The target is the uncharacterized protein Rv1268c from Mycobacterium tuberculosis.

Target sequence: AAGTMYGDPAAAAKYWRQQTYDDCVLMSAADVIGQVTGREPSERAIIKVAQSTPSVVHPGSIYTKPADAEHPNSGMGTSVADIPTLLAHYGVDAVITDEDHATATGVATGMAALEQYLGSGHAVIVSINAEMIWGQPVEETDSAGNPRSDHAVVVTGVDTENGIVHLNDSGTPTGRDEQIPMETFVEAWATSHDFMAVTT

Starting minibinder sequence: SEAERKRSQNDWLDMAERRAERIERRLARRPGINREALERLRELIRRFIAARRRDAPFEELYRLLQEIFRHIEDNFRLPREEFPLQF

Backbone model:
Amino acid sequence: AAGTMYGDPAAAAKYWRQQTYDDCVLMSAADVIGQVTGREPSERAIIKVAQSTPSVVHPGSIYTKPADAEHPNSGMGTSVADIPTLLAHYGVDAVITDEDHATATGVATGMAALEQYLGSGHAVIVSINAEMIWGQPVEETDSAGNPRSDHAVVVTGVDTENGIVHLNDSGTPTGRDEQIPMETFVEAWATSHDFMAVTT
Amino acid sequence: SEAERKRSQNDWLDMAERRAERIERRLARRPGINREALERLRELIRRFIAARRRDAPFEELYRLLQEIFRHIEDNFRLPREEFPLQF
Repeated sequence: AAGTMYGDPAAAAKYWRQQTYDDCVLMSAADVIGQVTGREPSERAIIKVAQSTPSVVHPGSIYTKPADAEHPNSGMGTSVADIPTLLAHYGVDAVITDEDHATATGVATGMAALEQYLGSGHAVIVSINAEMIWGQPVEETDSAGNPRSDHAVVVTGVDTENGIVHLNDSGTPTGRDEQIPMETFVEAWATSHDFMAVTT
Repeated sequence: SEAERKRSQNDWLDMAERRAERIERRLARRPGINREALERLRELIRRFIAARRRDAPFEELYRLLQEIFRHIEDNFRLPREEFPLQF
């Protein structure tokens, strides 16, 4: 098929911010809030909201910030299942899906669905294996040695003509409009069974 | 649904376990690491895994994870350059 850009990475790039803690889910949510509402909360602000909001997955709050910036990876992170609750605090509606739930819920996932959602103006957060995205040796694996997802990023565009996926990736200094070969993105995304949170 | 919530809970427990184990593996490679603190971390991780095998209540599993990550925070420095930011 003729290539095109699904989404608008140039417009979204301004909402990228680099995370200072283990809060990639919160930073991805803040980015999406910026895209949808035009008013992106700061890292401090969204942390405050997340720390005061009960998780729908576990006891306690959506997020507990590490004590200081010298221990930025000492926390338990955030469940991606809490993304809709977090976004709802800012008036942004979203649903989640993955390969295991798409049929039952009627919310499709995979590259074709991603392209369709971005082309329709929705914002999308995905869970991926960061080491694959960053071109590093994969150490995030299950007990059988299978790579697993460990990072949340915002997909801002899919360029089917050039085979490039555009991301706002809060986890790396060069993550503003980070451009990844499509085949690399597909492999990294498969480690979460194509998990996405998509605005509605 | 209750089944979806349970799956989300299990996925989160799996992620937290893998995160703790990854931190432990990287700390074990660091020259000069506090070996007593590292052995305590290993013991806490083993306790959590054992509790999962016993199907302990989720509240107990959560408390054991808090103990693991508090121990990490209190005893080890995790600079970004050695521990890239992930969740």

All structures and binding effects described here were predicted by computation, and none was measured in a laboratory.

## Mutant 1: positions 8 and 86

Two binder replacements, Ser8 to Gln and Gln86 to Thr, gave a predicted gain in binding over the starting design. In the first helix, residue 8 moved its contact from target Val57 to Ala81. In the C-terminal loop, residue 86 gave up a backbone hydrogen bond to target Asn73 but now lay against Trp134 and His151 as well as Asp150. Neither replacement could be credited alone. This mutant became the reference, the best design so far and the basis for further replacements.

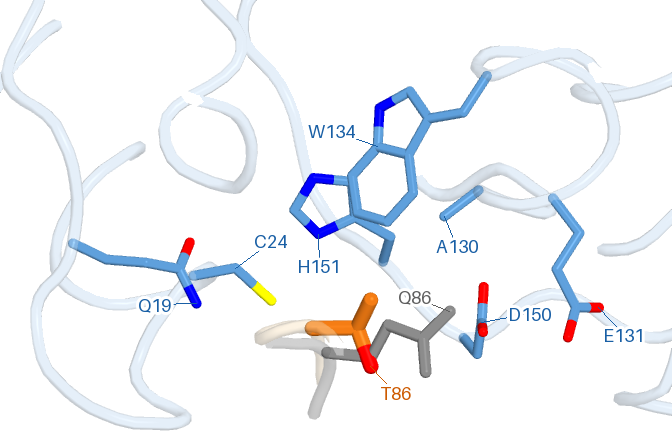
Gln86 to Thr, with the old side chain gray, the new one orange and target residues, including Trp134, Asp150 and His151, blue. Each close-up shows one of several predicted models, with close polar atoms joined by dashes; the text follows the consensus of the predictions, so the two can differ.

## Mutant 2: position 80

Arg80 to Met left predicted binding about the same. This loop arginine only grazed target Gln19, Thr20 and Pro72, and methionine only brushed Asn73, so probably neither contributed much. The reference was kept.

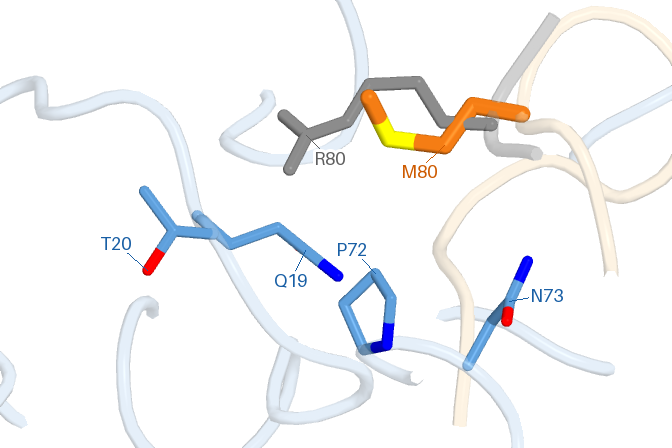
Arg80 to Met near target Gln19, Thr20, Pro72 and Asn73.

## Mutant 3: position 73

Glu73 to Ser caused a large predicted loss in binding. From the third helix, glutamate had hydrogen-bonded to the backbone of target Ala67 and rested against Ala67, His71 and Ser74. Serine retained only the hydrogen bond from its own backbone to His71, and was probably too short to cover this target loop. The reference kept Glu73.

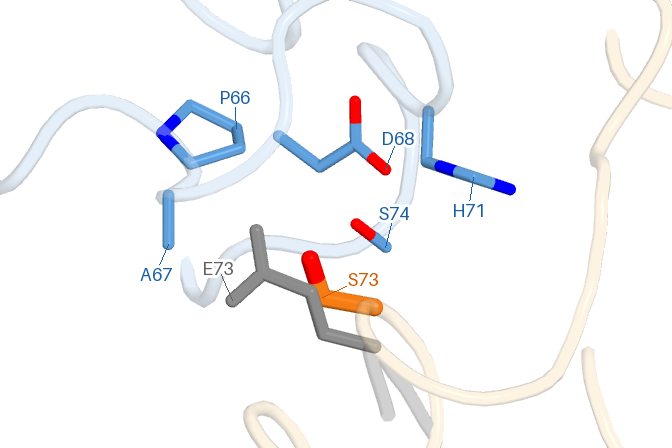
Glu73 to Ser beside target Ala67, His71 and Ser74.

## Mutant 4: position 29

With Arg29 to Asn, the design was about as likely to bind, by the model, and the reference stood. The shorter, neutral side chain lost the salt bridge to target Glu139 and found no other partner. Binder Arg26 also paired with Glu139, which may have made this bridge dispensable.

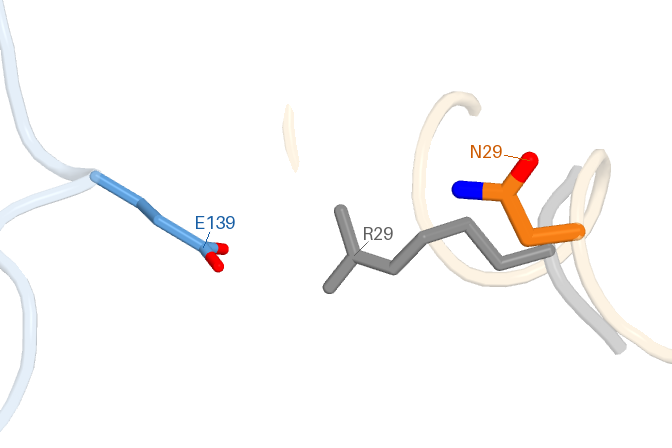
Arg29 to Asn with target Glu139.

## Mutant 5: position 58

Phe58 to Ile was predicted to strengthen binding slightly. The aromatic ring, in the third helix, had touched target His58 and Pro59, whereas isoleucine touched only Pro59. Elsewhere, the backbone of binder Phe76 gained a hydrogen bond to target His71. A smaller hydrophobic group seemed sufficient, although the local contacts did not explain the gain. This mutant became the reference.

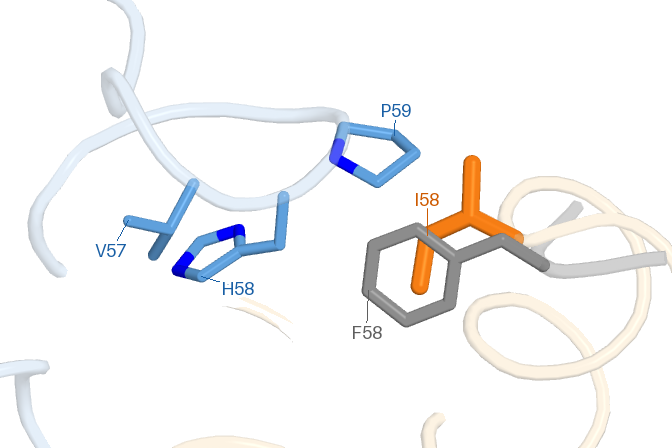
Binder Phe58 to Ile beside target Val57, His58 and Pro59.

## Mutant 6: position 62

Tyr62 to Gln made no appreciable difference to predicted binding. Tyrosine had spread across target His58, Pro59, Gly60 and Met76. Glutamine reached only Pro59 but preserved the hydrogen bond to its backbone, which may have been enough. The reference retained Tyr62.

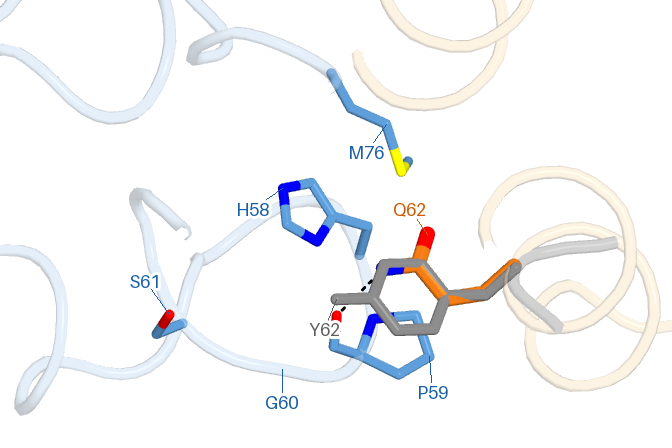
Tyr62 to Gln with target His58, Pro59, Gly60 and Met76.

## Mutant 7: position 13

Leu13 to Asn was neutral for predicted binding and was not carried forward. Neither side chain made lasting contact with the target, which probably explained why a polar residue could stand in for a hydrophobic one.

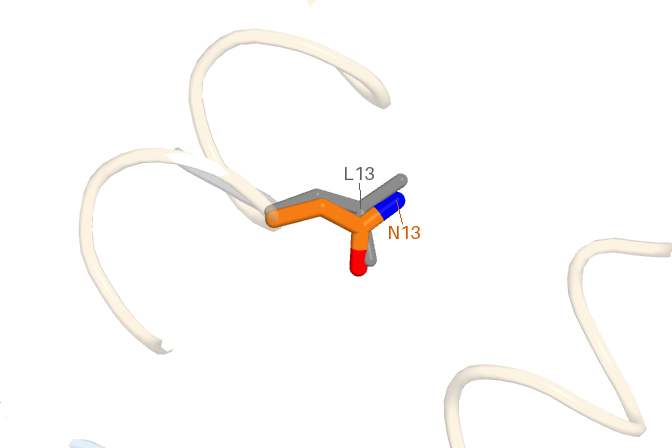
Leu13 to Asn, with no target residue close enough to be drawn.

## Mutant 8: position 25

Arg25 to Glu made the design slightly less likely to bind, by the model. Arginine had donated a hydrogen bond to the backbone of target Glu139, while glutamate had no stable partner. Salt bridges from binder Arg18 to target Glu140 and from binder Arg22 to target Asp150 also disappeared. A negative charge plausibly suited this acidic patch poorly. The reference was unchanged.

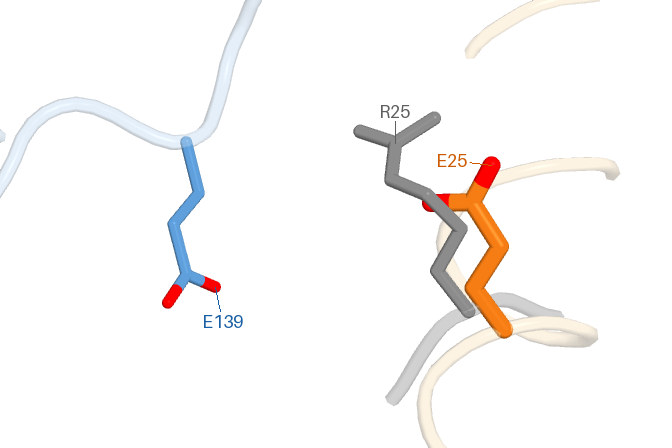
Arg25 to Glu near target Glu139.

## Mutant 9: position 73

Glu73 to Gln brought neither a predicted gain nor a loss, so the reference stayed. Glutamine preserved the hydrogen bond to the backbone of target Ala67 and the contacts with Ala67 and His71, and also reached Pro66. Set beside the serine result, this suggested that length mattered more than negative charge.

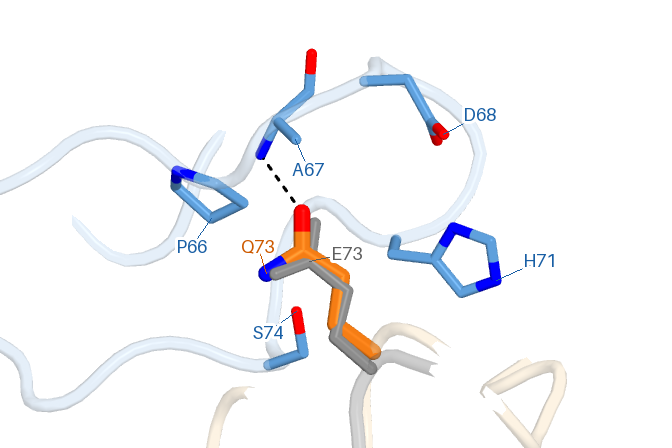
Glu73 to Gln beside target Pro66, Ala67 and His71.

## Mutant 10: positions 78 and 86

Leu78 to Ser and Thr86 to Asn together left predicted binding level with the reference. Residue 78 traded contact with target Asn73 and Ser74 for a hydrogen bond between its backbone and that of Glu70. Residue 86 stayed against target Trp134 and His151, reached Ala130 and hydrogen-bonded to Asp150. The new polar contacts may have offset the lost packing, but the two effects could not be separated. Neither replacement was kept.

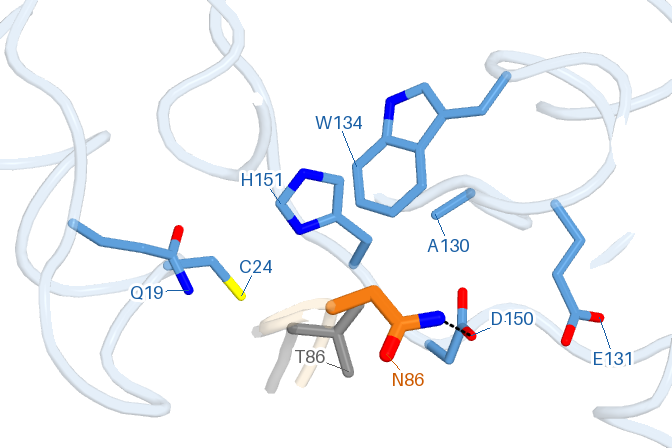
Thr86 to Asn among target Ala130, Trp134, Asp150 and His151.

## Mutant 11: position 65

After Leu65 to Met, predicted binding was essentially unchanged. Methionine settled against target Met76, which leucine had scarcely reached, but binder Arg19 lost its salt bridge to target Asp22. These shifts may have cancelled out. The reference kept leucine.

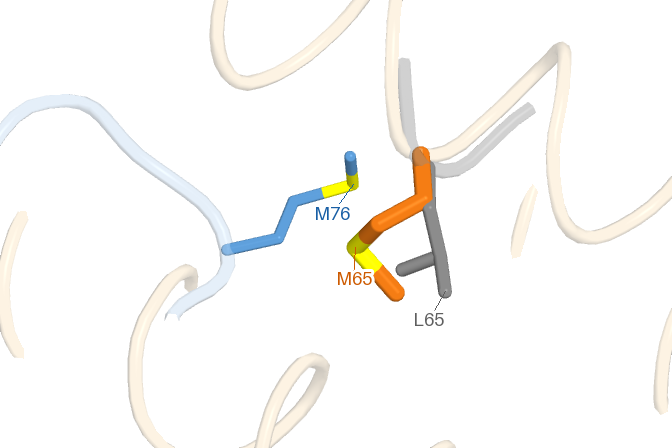
Leu65 to Met next to target Met76.

## Mutant 12: positions 18 and 85

Arg18 to Gln combined with Leu85 to Gln was predicted to weaken binding. Residue 18 no longer placed a positive charge near target Arg148, but its salt bridge to Glu140 became a hydrogen bond. Binder Leu85 had nestled among target Gln19, Thr20, Tyr21, Pro72 and Asn73, and glutamine exchanged much of that packing for hydrogen bonds. Such bonds do not always repay the cost of removing polar groups from water, though either replacement could have caused the loss. Both were dropped.

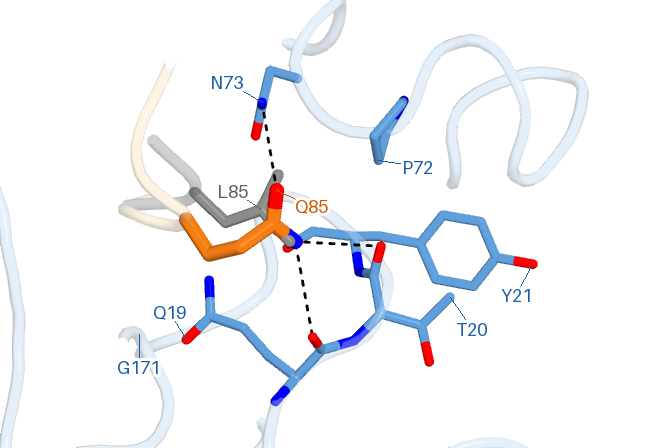
Leu85 to Gln among target Gln19, Thr20, Tyr21, Pro72 and Asn73.

## Mutant 13: position 73

Glu73 to Arg left the design about as likely to bind, by the model, and the reference was retained. Arginine reversed the charge and lost the hydrogen bond to target Ala67, yet still leaned on His71. Glutamate, glutamine and arginine all had the reach that serine lacked, so a long side chain against this target loop appeared to be the requirement.

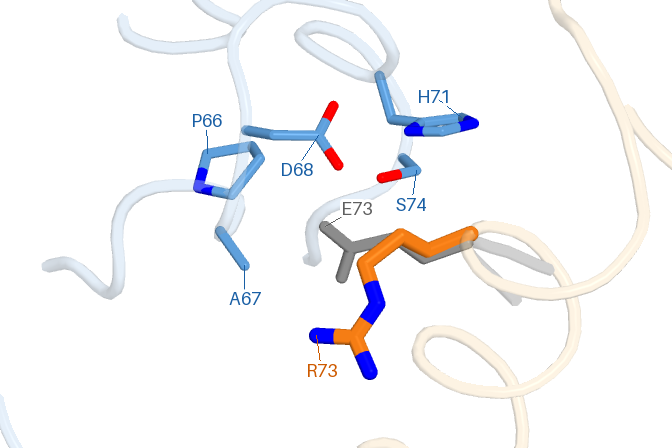
Glu73 to Arg near target Ala67, His71 and Ser74.

## Mutant 14: position 87

Phe87 to Asn yielded a slight predicted gain in binding. The terminal phenylalanine had contacted target Cys24, Val25, Val80, Asp150 and His151. Asparagine kept the Cys24 contact and the backbone pairing with Asp150, and added a hydrogen bond to the backbone of target Thr78. That bond may have made up for the missing ring. This mutant became the reference.

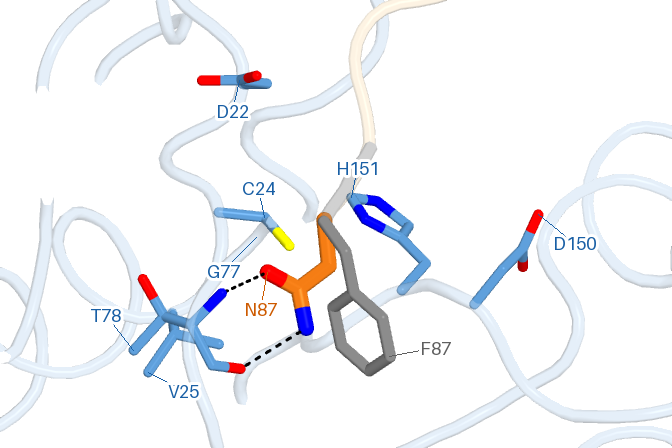
Phe87 to Asn with target Cys24, Val25, Thr78, Asp150 and His151.

## Mutant 15: position 19

Arg19 to Lys made the design more likely to bind, by the model. Both residues formed a salt bridge with target Asp22 and hydrogen bonds to the backbones of Asn73 and Gly75, but lysine also rested against Asn73. Its compact charged group may have fitted better, although so small a contact change was only a partial explanation. Lys19 was carried into the new reference.

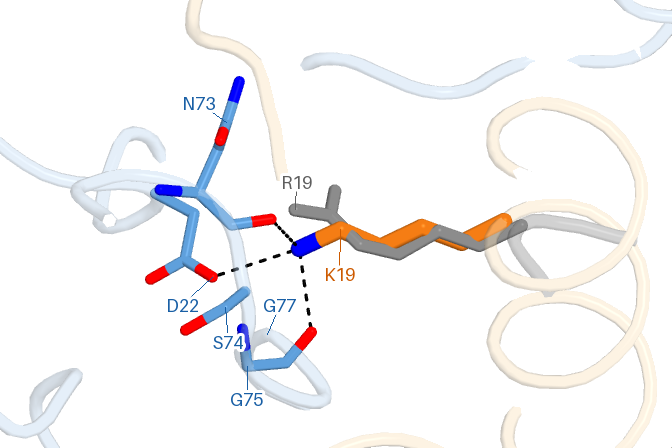
Arg19 to Lys beside target Asp22, Asn73 and Gly75.

## Mutant 16: positions 12 and 72

Trp12 to Ser together with Ile72 to Leu produced a predicted loss in binding. Tryptophan had spanned target His58, Met76 and Ser79, whereas serine only skimmed Val57 and His58. Residue 72 lost a marginal contact with target Ser74. Removal of the large ring seemed the likelier cause, but it was not tested alone. The reference stood.

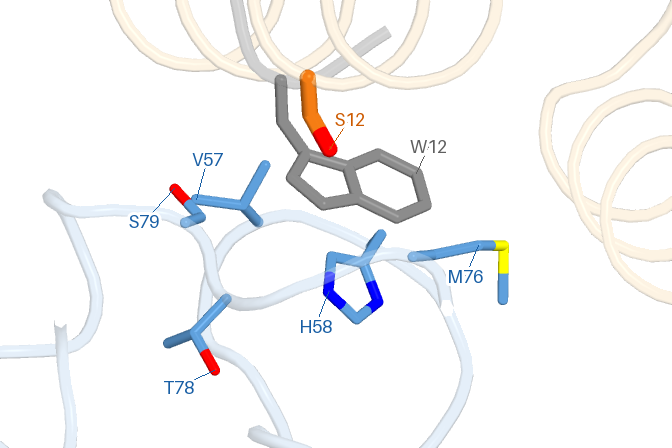
Trp12 to Ser near target Val57, His58, Met76 and Ser79.

## The final design and what the predictions favored

The best design was mutant 15, which carried Ser8 to Gln, Arg19 to Lys, Phe58 to Ile, Gln86 to Thr and Phe87 to Asn. By the model it was far more likely to bind than the starting design, and its interface was predicted with confidence.

Final sequence: SEAERKRQQNDWLDMAERKAERIERRLARRPGINREALERLRELIRRFIAARRRDAPIEELYRLLQEIFRHIEDNFRLPREEFPLTN

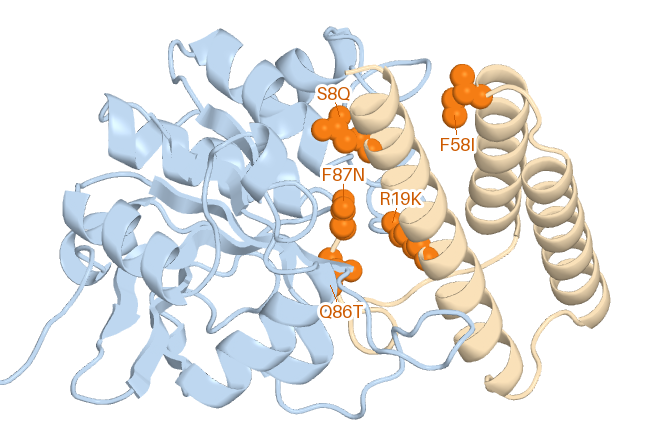
The final complex, with the target pale blue, the binder pale orange and the side chains that differ from the start as orange spheres.

On the binder's first helix, the predictions favored positive charge: lysine at 19 for target Asp22, and arginines at 18, 22, 25 and 26 facing target Glu131, Glu139 and Glu140. Binder Arg29 was dispensable. Hydrophobic contact with the target surface around His58, Pro59 and Met76 came from binder Trp12, Ile58, Tyr62, Leu65 and Phe69, although positions 58 and 62 needed no ring and Phe69 was never varied. Position 73 called for a long side chain, whatever its charge.

At the binder's tail, the favored arrangement placed Leu85 between two target loops, Thr86 against target Trp134 and His151, and Asn87 within hydrogen-bonding reach of the target backbone. Thr86 was favored only jointly with Gln8.

The predictions argued most strongly against a short side chain at 73, and mildly against an acidic one at 25. They also disfavored two pairs: glutamines at 18 and 85, and serine at 12 with leucine at 72.